# Designing a minibinder for a Derxia truncated hemoglobin

The target is a group III truncated hemoglobin from Derxia: MTEQLSLVEAARAARVTEAQLEALVRDFYDRARTEPVLGPIFADLIHDFEAHVVHMTDFWSRLVLGTDRYHRCVVSPHMGGRFAPEHFDRWLAVLEQSAVAVLGEHAELVIDPAQQMTHGFKRALTPPPAL

The starting minibinder is: SESLKERIVRYFREMKEELERLREENREKMSEEILEEYKEAIDKLEEFIKIIEEEELDLSYYLYMNYQAEQLYANAKKKLKEIQ

In silico complex, binder last:
Amino acid sequence: MTEQLSLVEAARAARVTEAQLEALVRDFYDRARTEPVLGPIFADLIHDFEAHVVHMTDFWSRLVLGTDRYHRCVVSPHMGGRFAPEHFDRWLAVLEQSAVAVLGEHAELVIDPAQQMTHGFKRALTPPPAL
Amino acid sequence: SESLKERIVRYFREMKEELERLREENREKMSEEILEEYKEAIDKLEEFIKIIEEEELDLSYYLYMNYQAEQLYANAKKKLKEIQ
């Protein structure tokens, strides 16, 4: 699969940095904590905020910059069943705001994969298509 | 009701089985490059299923795996369209 490689090349050409990705993650949670649906969910699930910021910065860094610090975590909080497909629309809307605020003209480097993840995960959470 | 884990495993199995079927039905038309791409996608889906069945995972890792799985699936399907 070369689409991930194309994203990494675009992000490197745009000089997207780890610091900007951390700023994105922090800006997202600043907005999300006051979002009526997401705020209560995240308050219940995130107990070590600084560790969570590191984990999610590594997540975006792996997707956008091609780094390899993000790995599965066997001690992560159990979040399954707390999220419904409509929650991901709200997640995406807040993330789009943060991407514009932090990355400006390069926001699509985060927004595009976020849209794909939201759309794809909604498919995974519904009954499989009868293709 | 079906859990997140169960839904994701079923989704990945269905993708894997569809790619296996498409490969079998079209094997004679596929180049070595396309056959290798199908093998890689199928192997990765099986790996993801094993991880999900053996480990307790956070939501972000499920998002990561599903994103990767769909990229692999879509690329394999695109390659098949190129020979039809």

All structures and all changes in binding described here are computed, and none has been confirmed by measurement.

## The faces of binder helices 1 and 3

Problem: What does L63D, in binder helix 3, do to the starting design?

Solution: Predicted binding is far weaker. L63 packs against target F121, whereas the aspartate variant has no reliable docked position. Burying a charge beside an aromatic ring is probably costly. The starting design remains the incumbent, the best so far.

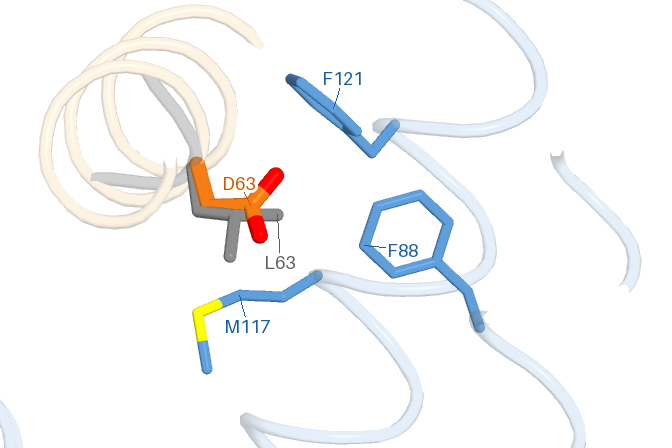
L63D overlaid on the earlier design's pose, with the old side chain gray, the new one orange, and target F88, M117 and F121 blue. In every panel, a dashed line is a polar contact in that particular model; some don't hold up in repeat predictions, and the text doesn't count them.

Problem: What about L63M at the same position?

Solution: The modelled interaction gets stronger. Methionine keeps the contact with target F121 and also reaches F88, W91 and M117, although binder S60 loses hydrogen bonds to target H55 and the Y70 backbone. A longer, flexible nonpolar chain seems to fill this pocket better. L63M joins the incumbent.

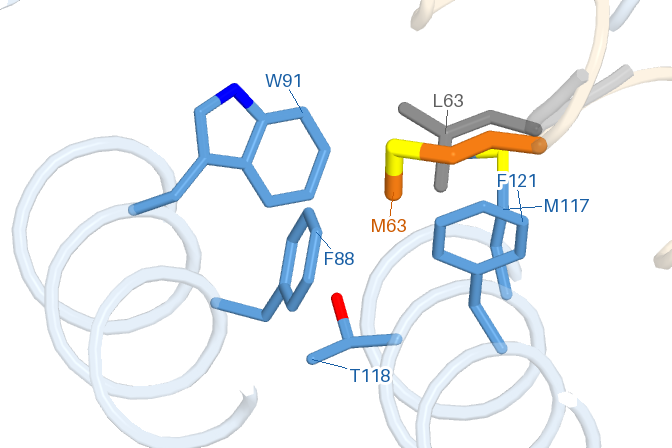
L63M with target F88, W91, M117, T118 and F121.

Problem: How does R7Y/Y64K, spanning helices 1 and 3, fare?

Solution: The predicted loss is large, and the variant cannot be placed with confidence. In the incumbent, R7 hydrogen-bonds to the target's L125 backbone and touches L125 and P127. Y64 lies against target F59, R62 and Y70, and hydrogen-bonds to R62. Lysine might be repelled by that arginine, but the two mutations cannot be judged separately.

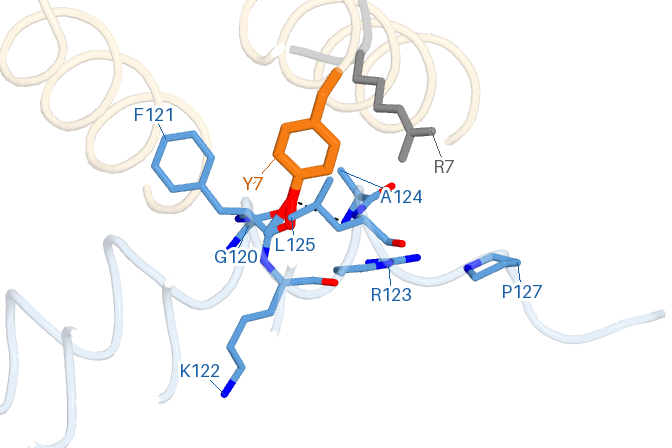
R7Y with target G120 through L125, and P127.

Problem: What follows from M63S in helix 3?

Solution: Computed binding goes down sharply. Serine only grazes target M117 and F121 and leaves F88 and W91 untouched. Together with the aspartate, leucine and methionine results, this suggests that the pocket needs nonpolar bulk.

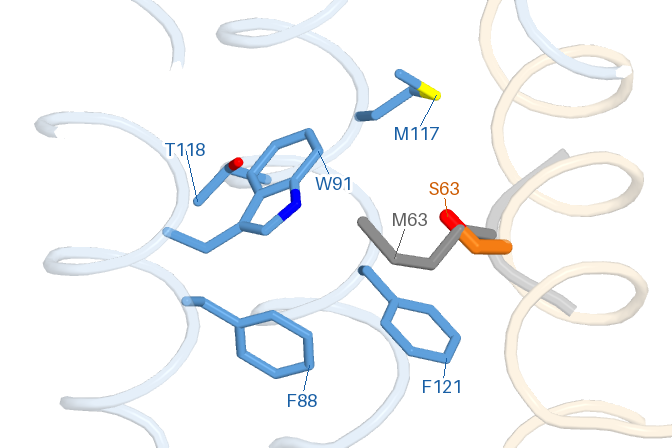
M63S with target F88, W91, M117, T118 and F121.

Problem: Does Y62F, which removes a hydroxyl from helix 3, matter?

Solution: The modelled interface deteriorates. Either ring rests against target F121, and binder L59 even gains a contact with target M79. The contacts do not explain the loss.

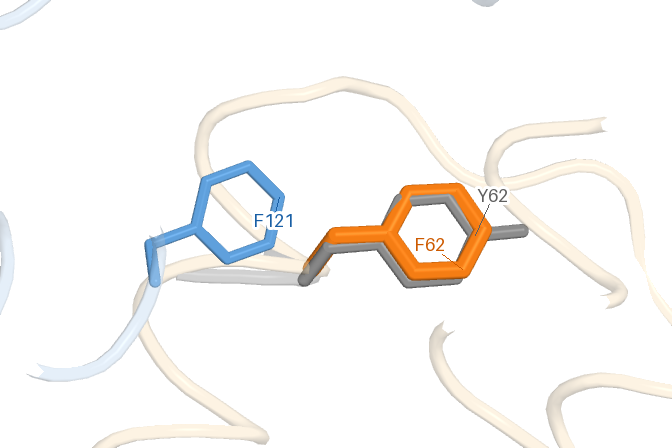
Y62F with target F121.

## The binder loop and its neighbouring helices

Problem: What is the effect of E56Q, in the loop before helix 3?

Solution: Predicted binding is about the same. Glutamate only brushes the target loop, while glutamine packs against target V75 and P77 and its backbone hydrogen-bonds to that of V75. Binder Q71 loses its hydrogen bond to target E3, possibly offsetting this. The incumbent keeps E56.

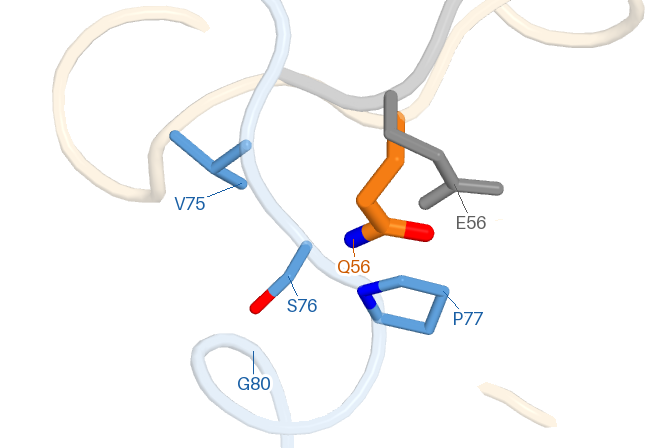
E56Q with target V75, S76, P77 and G80.

Problem: How does R10Y/S60H, in helices 1 and 3, compare with the incumbent?

Solution: Computed binding hardly moves. Y10 settles on target P128, which arginine scarcely reached. H60 keeps serine's hydrogen bond to target Y70 and its contact with M56, adds a bond to H55, and leaves F59. Binder D58 trades its own bond to H55 for bonds to the target's V75 and S76 backbone. Contacts are rearranged without evident benefit, and neither mutation is kept.

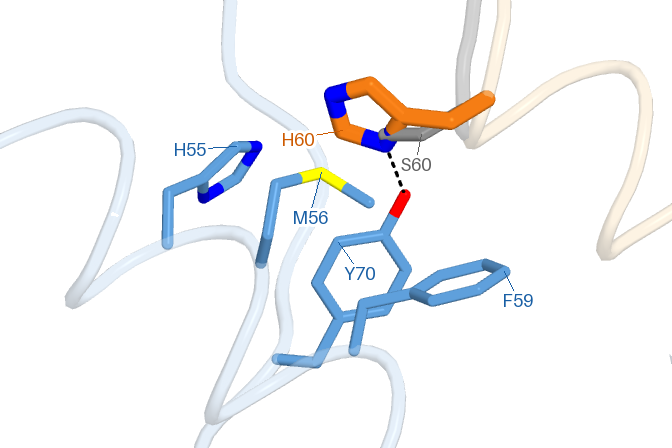
S60H with target H55, M56, F59 and Y70.

Problem: What happens with R7S/D58E, in helix 1 and the loop?

Solution: This variant gives a predicted gain. E58 retains aspartate's hydrogen bond to target H55, adds one to Y70, and packs against H55 and V75. S7 still touches target L125 but gives up arginine's bond to its backbone, while binder R10 now bonds to the backbone of target A124 and T126. This comparison alone cannot divide the credit, and both mutations enter the incumbent.

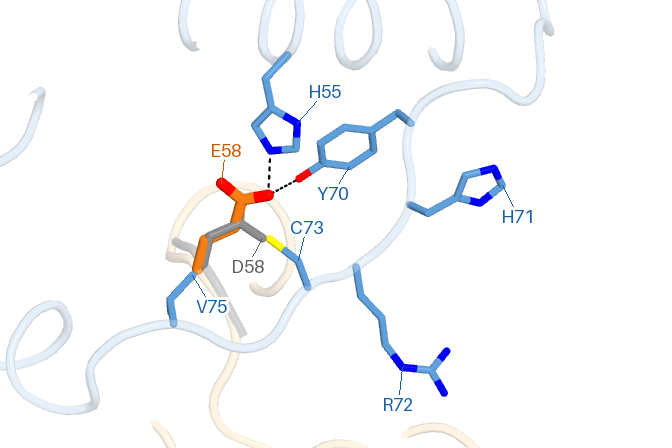
D58E with target H55, Y70, H71, R72, C73 and V75.

Problem: Does E14Q, further along helix 1, change anything?

Solution: The modelled interaction is essentially unchanged. E14 only skims target P128 and Q14 makes no lasting contact, so the position appears peripheral. Binder R10 loses its bond to target A124 at little apparent cost. E14 stays.

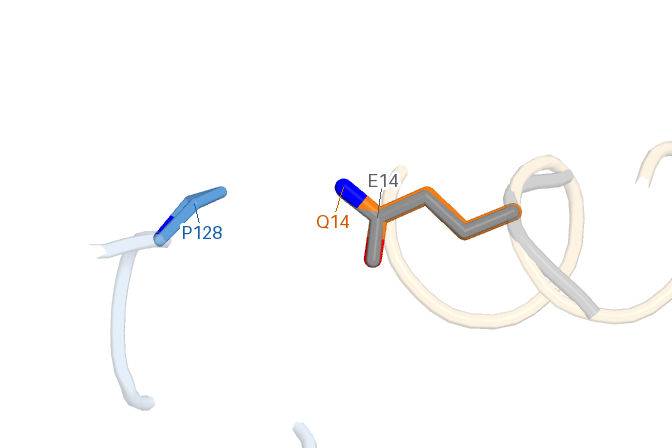
E14Q with target P128.

Problem: What if E58D restores the original loop residue while S7 remains?

Solution: Predicted binding is weaker. Aspartate bonds to target H55 but loses the bond to Y70 and the packing on H55 and V75. Binder E56 also loses the backbone bond it makes to V75 in the incumbent. This variant isolates position 58: the charge is the same, so glutamate's extra reach is the likely advantage.

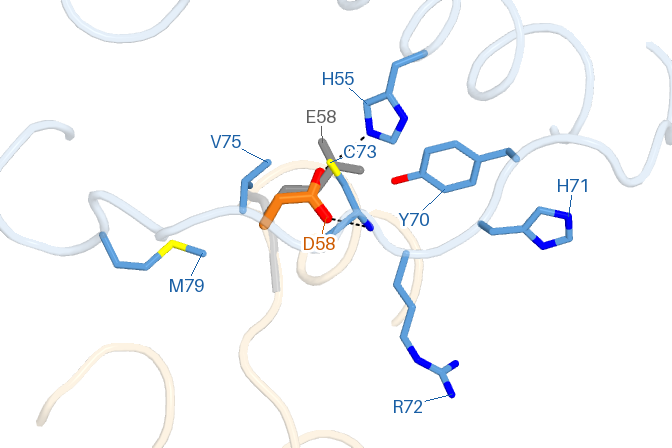
E58D with target H55, Y70, H71, R72, C73, V75 and M79.

Problem: How does the design respond to I8T in helix 1?

Solution: The modelled interface deteriorates greatly. I8 packs against target F121, while the smaller, more polar threonine holds no steady contact. Binder N66 also loses its bond to the target's G120 backbone, and binder L57 leaves target R72. Nonpolar contact here may help seat the whole binder.

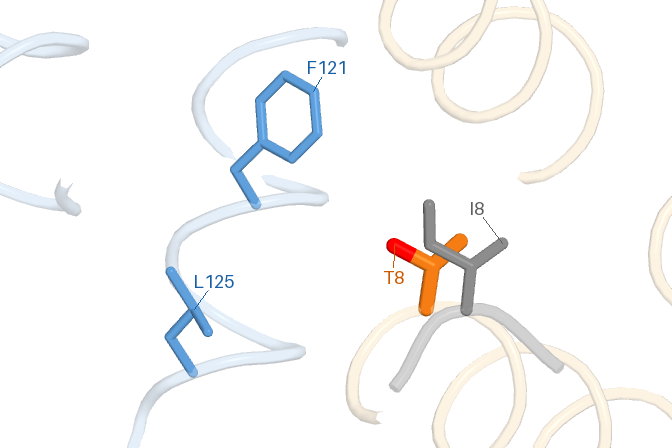
I8T with target F121 and L125.

## Along helix 3 and the loop leading into it

Problem: What does E70P do in binder helix 3?

Solution: Computed binding goes down steeply. E70 lies against target G120 and forms a salt bridge with R123, and proline does neither. Lacking a backbone NH, proline may also distort the helix, so this variant alone cannot separate charge from shape.

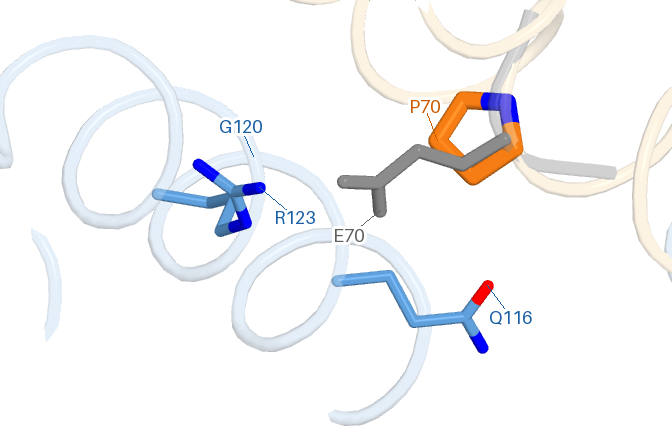
E70P with target Q116, G120 and R123.

Problem: What comes of E55S in the binder loop?

Solution: The modelled interaction gets much weaker. E55 packs against target R72 and forms a salt bridge with it. Serine, short and neutral, has no persistent target contact. The charge pair probably anchors this end of the loop.

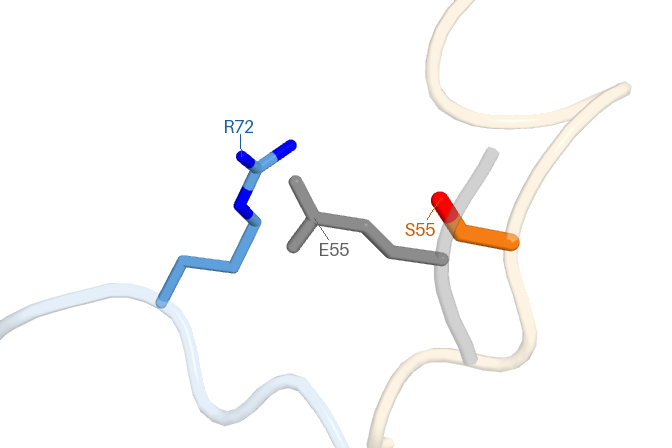
E55S with target R72.

Problem: How does I8M/L59P, in helix 1 and at the start of helix 3, perform?

Solution: The result is a predicted loss. M8 preserves the contact with target F121 and adds A124. P59 touches only F83, where leucine also reached target F88 and F121. The thinner aromatic packing is a plausible cause, though neither mutation is tested alone.

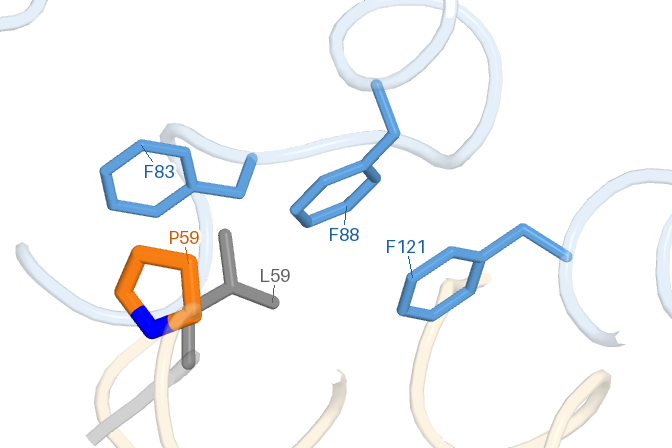
L59P with target F83, F88 and F121.

Problem: What does the charge reversal E70K do in helix 3?

Solution: Predicted binding is much weaker. Lysine touches target Q116 instead of G120, and the salt bridge to R123 disappears. Lysine suits helices well, so this result and the proline one together point to the acidic side chain as the important feature.

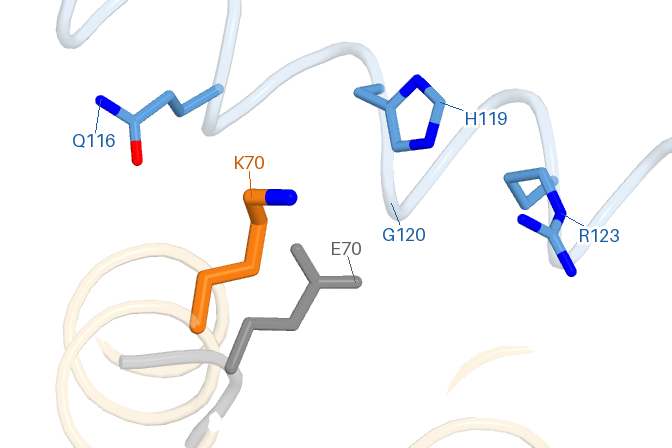
E70K with target Q116, H119, G120 and R123.

Problem: What is the outcome of S60L, near the start of helix 3?

Solution: The modelled interface improves. Leucine packs against target M56 and F59, as serine does, but gives up the hydrogen bond to Y70. It presumably covers this nonpolar patch more fully. Histidine, tried only alongside R10Y, offered polar bonds without a gain, which fits that reading. S60L joins the incumbent.

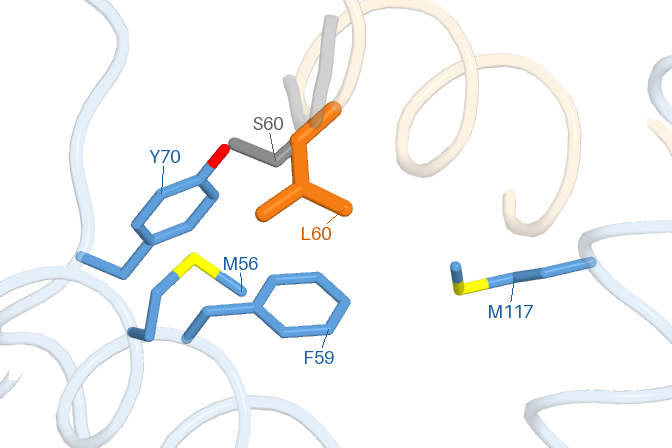
S60L with target M56, F59, Y70 and M117.

## The complete interface

The best design overall carries R7S/D58E/S60L/L63M. Its predicted binding is far stronger than that of the starting design, and its interface is modelled with confidence.

Its sequence is: SESLKESIVRYFREMKEELERLREENREKMSEEILEEYKEAIDKLEEFIKIIEEEELELLYYMYMNYQAEQLYANAKKKLKEIQ

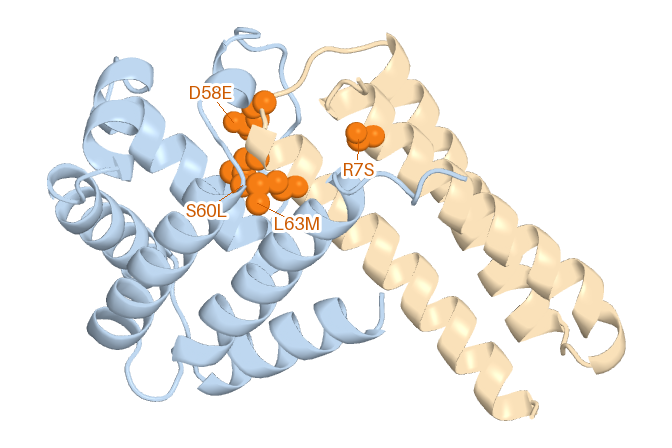
The final complex, with the target pale blue, the binder pale orange, and side chains that differ from the start as orange spheres.

## What this target wants

The predictions favor a nonpolar core around target F121, which binder I8, L59, Y62 and M63 all contact. Methionine is the best residue tried at binder position 63, where it also meets target M117, and leucine is the best at 60, against target M56 and F59. Tyrosine is preferred to phenylalanine at 62, for reasons that remain unclear.

Around that core, the predictions favor glutamates at binder positions 55 and 70, paired with target R72 and R123, and at 58, long enough to hydrogen-bond to both H55 and Y70 of the target. Binder positions 14 and 56 accept glutamine, and the final design does without arginine at 7.

They disfavor small polar or charged residues at binder position 63, threonine at 8, a shorter acid at 58, and loss of the acid at 55 or 70. Lysine at 64 and proline at 59 also merit caution, although each appears only alongside another mutation.